The site to be covered poses a problem of mixed chemistry: aromatic rings and greasy side chains lie among charged and hydrogen-bonding groups. A binder has to shield the nonpolar parts from water without leaving the polar ones buried and unpaired. The target is a putative Se/S carrier protein-like domain-containing protein from Lachnospiraceae, and the binder is a helical miniprotein of 93 residues. Every structure and effect described here is predicted, and none has been measured.

Target sequence: MADNGHDFITTFFSHYGAMRYKKKCDEYQIKAKLMPVPRNLSSSCGTCVGSDRLADNVLSDPSVTDEIEQIFALDEVEKNGKTQKEYQLIFPK

Starting binder: SEEEEIEEQILKLKDFLENNFPDDPALVPLMIVVEAIARGDEVDFDKNLDFDFDKDSLKRASNSALRYARRKGFSPRLIRRLRRAFDRLLAAA

Backbone model:
Amino acid sequence: MADNGHDFITTFFSHYGAMRYKKKCDEYQIKAKLMPVPRNLSSSCGTCVGSDRLADNVLSDPSVTDEIEQIFALDEVEKNGKTQKEYQLIFPK
Amino acid sequence: SEEEEIEEQILKLKDFLENNFPDDPALVPLMIVVEAIARGDEVDFDKNLDFDFDKDSLKRASNSALRYARRKGFSPRLIRRLRRAFDRLLAAA
């Protein structure tokens, strides 16, 4: 799985929900970018947010979190003795 | 009701755009605008949203959306709102 330069990818039930999440990230000075969902990730809509971290303040707001479909975290995995980075589903679990 | 008809017309428009412009990054801002109209909201496309799209693709997709809406007999009020929102988006791009 390719590294998109973001530690987290959040997917949403609507494109509007993605925009709301991005704006909320901006309020808390979290680096975040609206972008098409990468082809190797599945989502109900084609827009996601890539971000550098997750913040409890953002994730505690129901007006934002009701639209979240999935959250993926970029994590190191070992294959054939080499360390690689892959997005792992961390929400929902 | 008129609200239910508009919601149905919005869903048809989103399906049209996804089917006719698959994987086009220009759909990110277009879908946000379309969904904002459905919610009675206005989107502020300031520099923080940082869209990465081809302006010619955005113009083609927005024009196609309006032609589709007219051909399918969408509410004249909805068509006017779509045209105005798309014009603002193109001017901001």

In the starting model, the binder lays its second helix against target His15, Tyr16 and Met19. The loop before that helix reaches target Arg39, and the loop after it reaches target Lys22, Lys23 and Leu34. Each new design is made from the best design so far and compared with it.

## Design 1: Positions 23, 31 and 35

Asp23Tyr + Met31Tyr + Glu35Val in the binder is predicted to weaken binding sharply. Before the swaps, loop residue Asp23 forms a salt bridge with target Arg39. On helix 2, Met31 rests against target His15, while Glu35 hydrogen-bonds to that histidine and to the backbone of target His15 and Tyr16.

The variant cannot be placed reliably on the target, so its contacts are unknown. Tyrosine cannot supply the lost charge, nor valine the hydrogen bonds, but any of the swaps could be responsible. They are discarded.

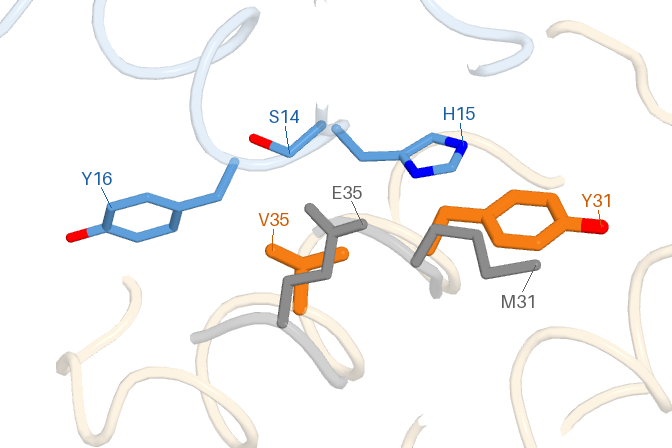
Glu35Val and Met31Tyr overlaid on the earlier pose, with old side chains in gray, new ones in orange, and target Ser14, His15 and Tyr16 in blue. Dashes in these pictures mark polar contacts in a single prediction; the text follows the consensus of the predictions, so the two can differ.

## Design 2: Position 31

Met31Ser is computed to be strongly unfavorable for binding. Methionine offers the ring of target His15 a long, flexible, nonpolar surface, whereas serine is short and polar. No dependable complex emerges, which suggests that the ring needs the fuller cover. The binder keeps Met31.

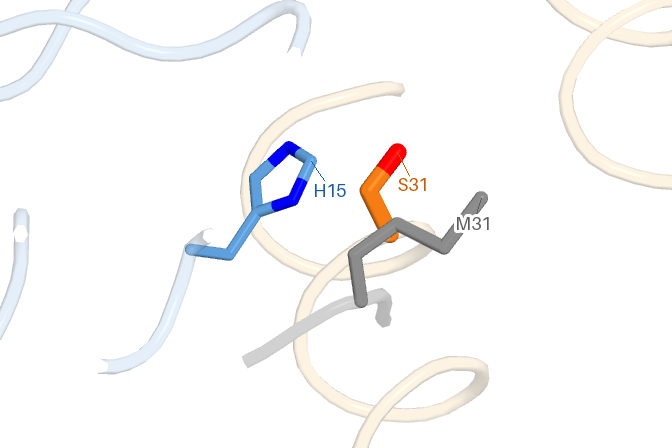
Met31Ser beside target His15.

## Design 3: Positions 32, 44 and 51

When you put Ile32Lys + Asp44Glu + Phe51Met into the binder, predicted affinity falls steeply. Ile32 on helix 2 sits against target His15 and Met19. In the following loop, Asp44 only grazes target Lys23, and Phe51 leans on target Leu34.

The new arrangement is too uncertain to read. Forcing a charged lysine into a largely nonpolar contact is a plausible cost, though it cannot be separated from the loop swaps. The starting design stays in place.

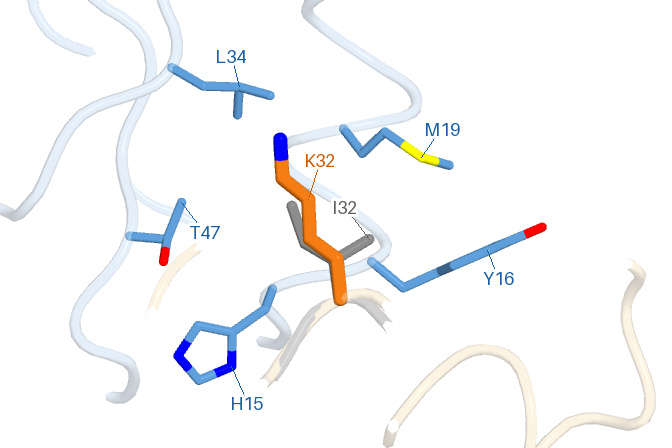
Ile32Lys overlaid on the earlier pose, among target His15, Tyr16, Met19, Leu34 and Thr47.

## Design 4: Positions 32, 35 and 39

On helix 2, Ile32Asp + Glu35Phe + Arg39Phe greatly weakens modelled binding. Binder Arg39 normally hydrogen-bonds to target Ser14, lies against target Tyr16 and pairs with the charge of target Glu67.

These swaps invert the local chemistry, putting a charge where Ile32 makes nonpolar contact and plain rings where Glu35 and Arg39 make polar bonds. That mismatch may be why no convincing bound structure is found. None of the swaps is kept.

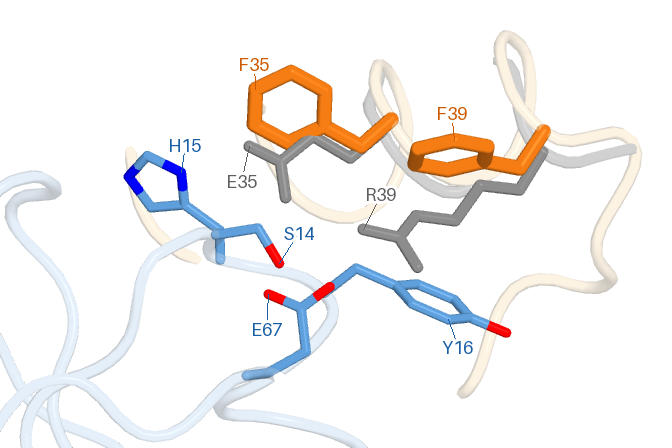
Glu35Phe and Arg39Phe overlaid on the earlier pose, with target Ser14, His15, Tyr16 and Glu67.

## Design 5: Positions 25, 32 and 54

For Pro25Asp + Ile32Val + Asp54Ser, the binding prediction is very unfavorable. Pro25, early in helix 2, brushes target Pro36, Ile32 touches target His15 and Met19, and loop residue Asp54 has no lasting partner on the target.

The variant has no trustworthy placement, so contacts cannot tell us which swap does the harm. The set is dropped, but a verdict on a set is not a verdict on each member.

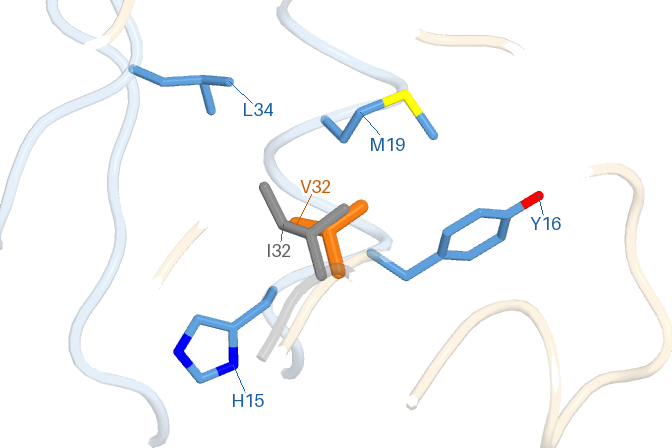
Ile32Val near target His15, Tyr16, Met19 and Leu34.

## Design 6: Positions 9, 34 and 48

With Gln9Glu + Val34Ala + Asn48Asp in the binder, predicted affinity rises. Positions 9 on helix 1 and 34 on helix 2 make no persistent target contact before or after. In the loop, Asn48 has a backbone hydrogen bond with target Lys22, whereas Asp48 only skims target Lys22, Lys23 and Asp26. Binder Glu35 also loses its hydrogen bond to the side chain of target His15.

These contacts do not explain the gain, although a negative charge near the target's lysines might help. All three swaps are carried forward.

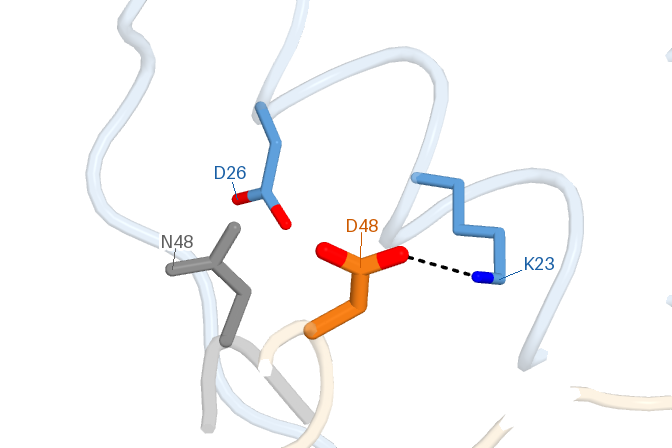
Asn48Asp with target Lys23 and Asp26.

## Design 7: Position 24

The loop swap Asp24Phe is expected to weaken binding severely. Asp24 lies just before helix 2 and has no regular contact with the target, yet with phenylalanine there the complex becomes uncertain. Aspartate often stabilizes the beginning of a helix, so the cost may lie in the binder's own shape. Asp24 stays.

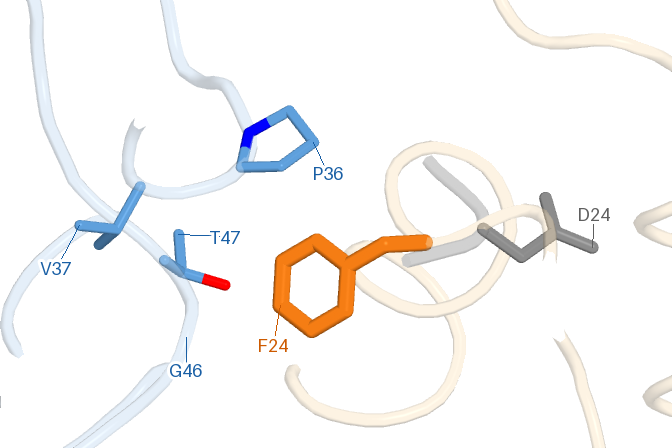
Asp24Phe overlaid on the earlier pose, near target Pro36, Val37, Gly46 and Thr47.

## Design 8: Positions 31, 43 and 48

Met31Ala + Val43Ala + Asp48Tyr is modelled as highly unfavorable for binding. The alanines shorten Met31, which covers target His15, and loop residue Val43, which meets target Met19. Tyrosine removes the negative charge near target Lys23.

No reliable structure shows the new contacts. The result agrees with the cost of shortening Met31 in design 2, without isolating it. Design 6 remains the best design so far.

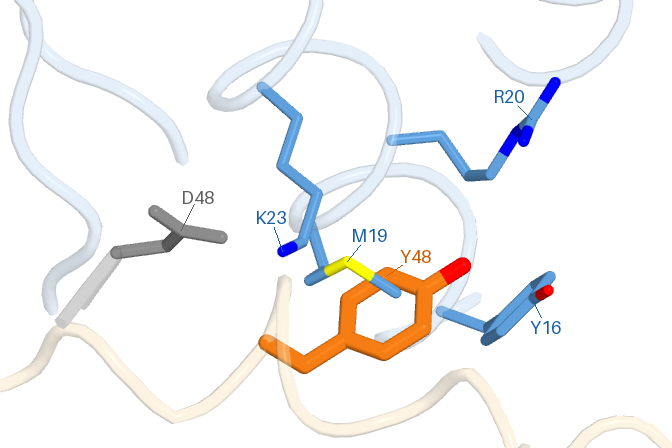
Asp48Tyr overlaid on the earlier pose, with target Tyr16, Met19, Arg20 and Lys23.

## Design 9: Positions 27, 28 and 41

When you introduce Leu27Ile + Val28Leu + Asp41Glu, computed affinity rises. On helix 2, position 27 stays out of steady contact, while Leu28 keeps valine's contact with target Pro36 and gives up target Thr47. In the loop, Glu41 still lies against target Tyr16 but lacks the hydrogen bond that aspartate makes.

New packing appears elsewhere: binder Ile32 meets target Tyr16, binder Asp48 meets target Met19, and binder Phe51 meets target Met35. A closer overall fit may outweigh the losses, though no single swap can take the credit. All three are adopted.

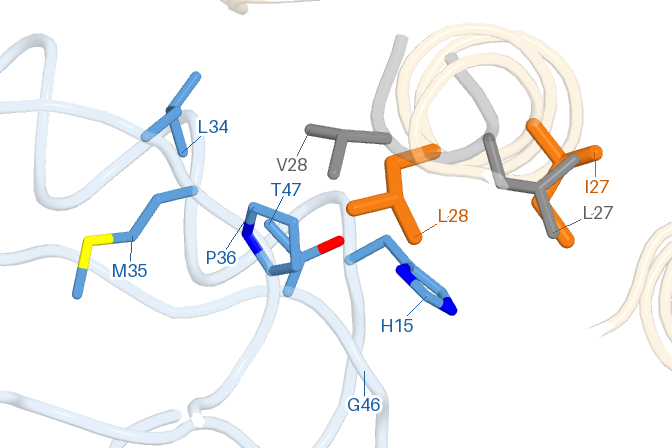
Val28Leu and Leu27Ile with target His15, Leu34, Met35, Pro36, Gly46 and Thr47.

## Design 10: Position 32

On its own, the helix 2 swap Ile32Val strengthens predicted binding. Valine is one carbon smaller but still touches target His15, Tyr16 and Met19. Binder Asp48 gains a salt bridge with target Lys23, while binder Val43 and Leu49 leave target Met19 and binder Phe51 leaves target Met35.

The smaller side chain may let the loop settle into a better charge pairing. The same swap is part of design 5, so that loss probably reflects its companions or the earlier sequence around it. Val32 is carried forward.

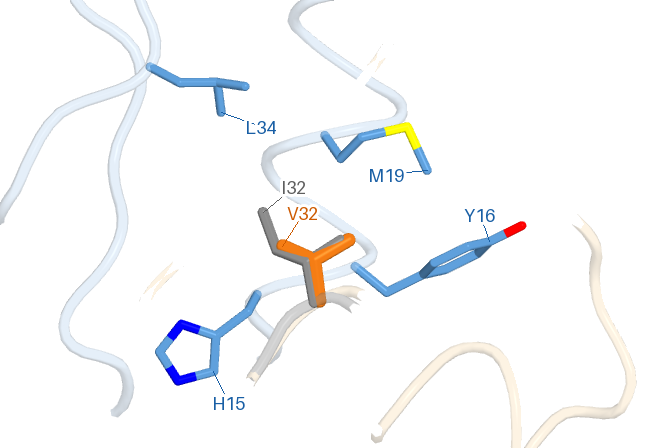
Ile32Val facing target His15, Tyr16, Met19 and Leu34.

## Design 11: Position 14

Lys14Val is predicted to be very unfavorable for binding. Binder Lys14 sits on helix 1 without a stable target contact, and the variant finds no clear binding position, so contacts offer no explanation. Valine suits helices less well than lysine and might disturb the fold. The swap is left behind.

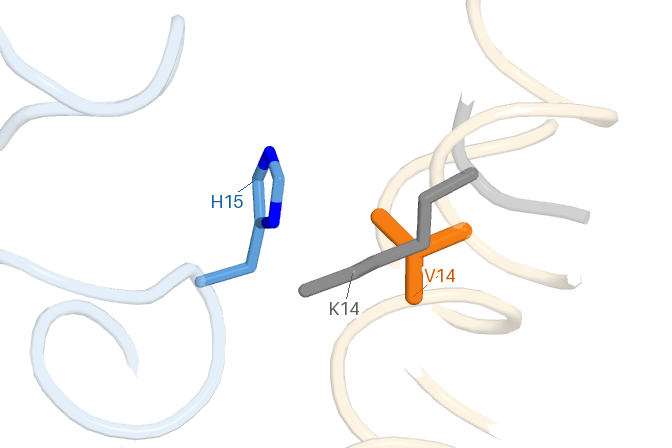
Lys14Val shown with target His15.

## Design 12: Position 24 again

Put Asp24Phe into the updated binder, and modelled affinity drops steeply. As in design 7, the aspartate has no steady target contact to lose, and the variant cannot be positioned with confidence. The nearby swaps adopted at binder positions 27 and 28 evidently do not make phenylalanine acceptable, and Asp24 is retained.

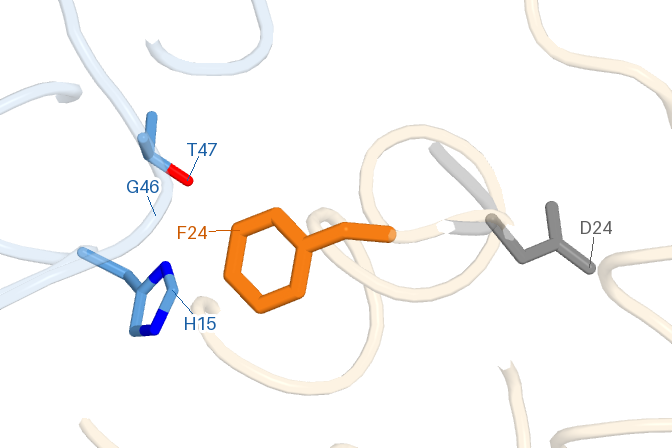
Asp24Phe overlaid on the earlier pose, with target His15, Gly46 and Thr47.

## Design 13: Position 76

On helix 4, Pro76Arg leaves predicted binding about as it is. Neither side chain engages the target, which probably explains why so large a chemical change matters so little. With no clear gain, design 10 remains the best design so far.

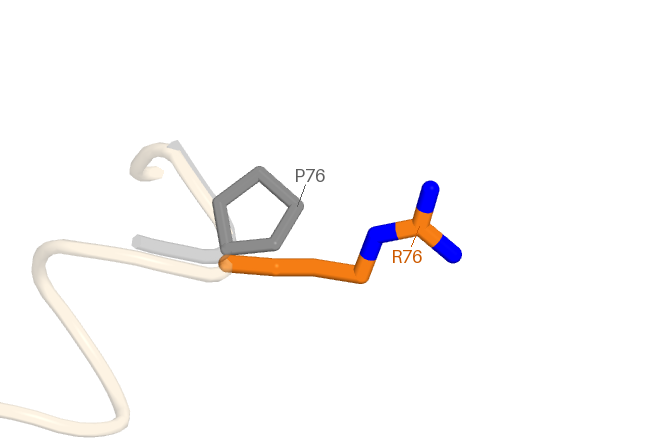
Pro76Arg, with no target residue near enough to be drawn.

## Design 14: Positions 11, 24 and 55

The computed effect of Leu11Ala + Asp24Phe + Lys55Ala on binding is strongly unfavorable. Leu11 on helix 1, Asp24 in the loop and Lys55 on helix 3 all lack lasting target contacts, and the new complex is poorly defined. Asp24Phe alone produces a large loss, so we learn little about the alanines. The set is discarded.

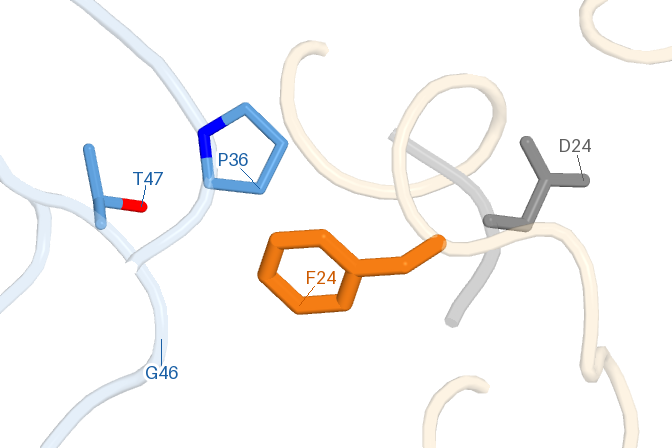
Asp24Phe near target Pro36, Gly46 and Thr47.

## Design 15: Positions 7, 24 and 87

When you combine Glu7Arg + Asp24Phe + Asp87Arg, expected affinity falls a long way. The arginines reverse charges on helices 1 and 4. None of the replaced residues holds on to the target, and the variant yields no credible complex. Asp24Phe could again account for the loss and mask whatever the arginines do. Nothing is carried forward.

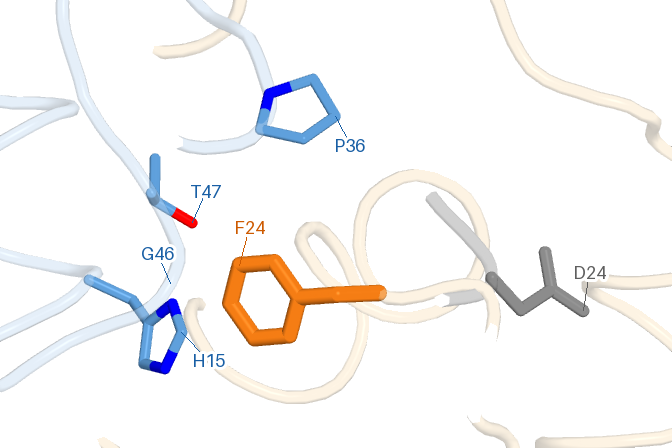
Asp24Phe overlaid on the earlier pose, beside target His15, Pro36, Gly46 and Thr47.

## Design 16: Positions 28, 31 and 62

Across helices 2 and 3, Leu28Phe + Met31Ser + Ser62Ala greatly weakens predicted binding. Where Leu28 touches only target Pro36, Phe28 spreads over target Leu34, Met35, Pro36 and Thr47. Ser31 still meets target His15, and position 62 remains out of steady contact.

The binder also shifts. Its Glu35 and Glu41 reach target Met19, and Glu41 forms a salt bridge with target Lys23, but Val32 loses target His15 and Tyr16, and Pro25 loses target Pro36. The added contacts apparently cannot repay the loss of central packing. Since Met31Ser is harmful alone in design 2, Phe28 cannot be singled out. These swaps are not kept.

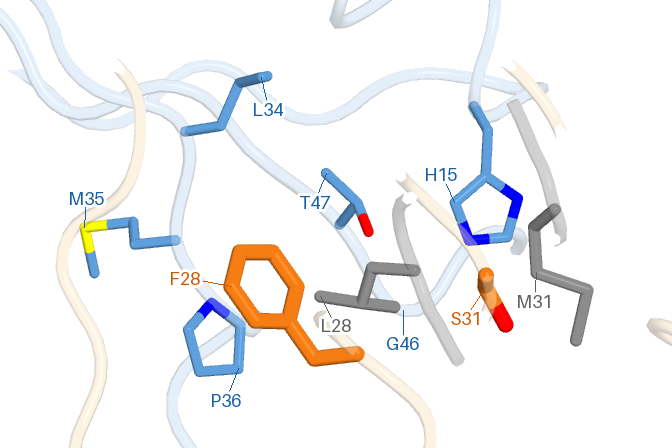
Leu28Phe and Met31Ser with target His15, Leu34, Met35, Pro36, Gly46 and Thr47.

## What the predictions favor

The best design overall is design 10, which carries Gln9Glu + Leu27Ile + Val28Leu + Ile32Val + Val34Ala + Asp41Glu + Asn48Asp. It is predicted to bind far better than the start, and its interface is modelled with confidence.

Final binder: SEEEEIEEEILKLKDFLENNFPDDPAILPLMVVAEAIARGEEVDFDKDLDFDFDKDSLKRASNSALRYARRKGFSPRLIRRLRRAFDRLLAAA

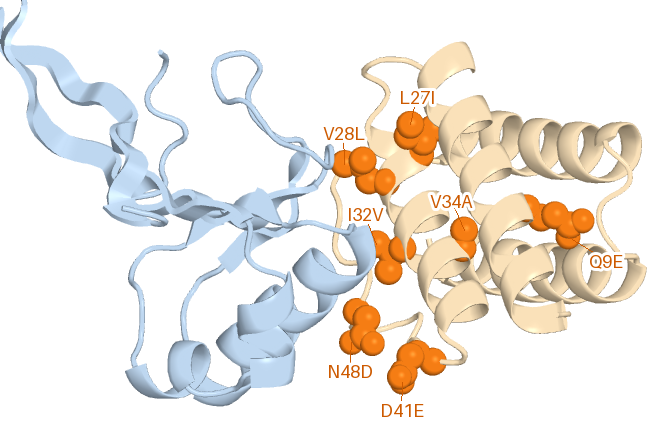
The whole final complex, with the target in pale blue, the binder in pale orange and side chains that differ from the start as orange spheres.

The predictions favor a helix that presents nonpolar side chains of moderate size to target His15, Tyr16 and Met19. On the binder, that means methionine at 31, valine in preference to isoleucine at 32, and alanine at 36. Pro25 and Leu28 extend this surface to target Pro36. Polar groups complete the helix's fit: a carboxylate at 35 bonds to the backbone of target His15 and Tyr16, and arginine at 39 engages target Ser14, Tyr16 and Glu67. These last two positions are only changed alongside others, so their individual importance is inferred.

In the following loop, the favored design rests Glu41 on target Tyr16 and the ring of Phe51 on target Leu34 and Thr47. It also matches acids to lysines, binder Asp48 with target Lys23 and binder Asp52 with target Lys33.

The predictions argue most directly against serine at binder position 31, phenylalanine at 24 and valine at 14, the last two showing that a residue can matter without a steady target contact. Less directly, through combined swaps, they disfavor a charge at 32 and nonpolar replacements at 35 and 39.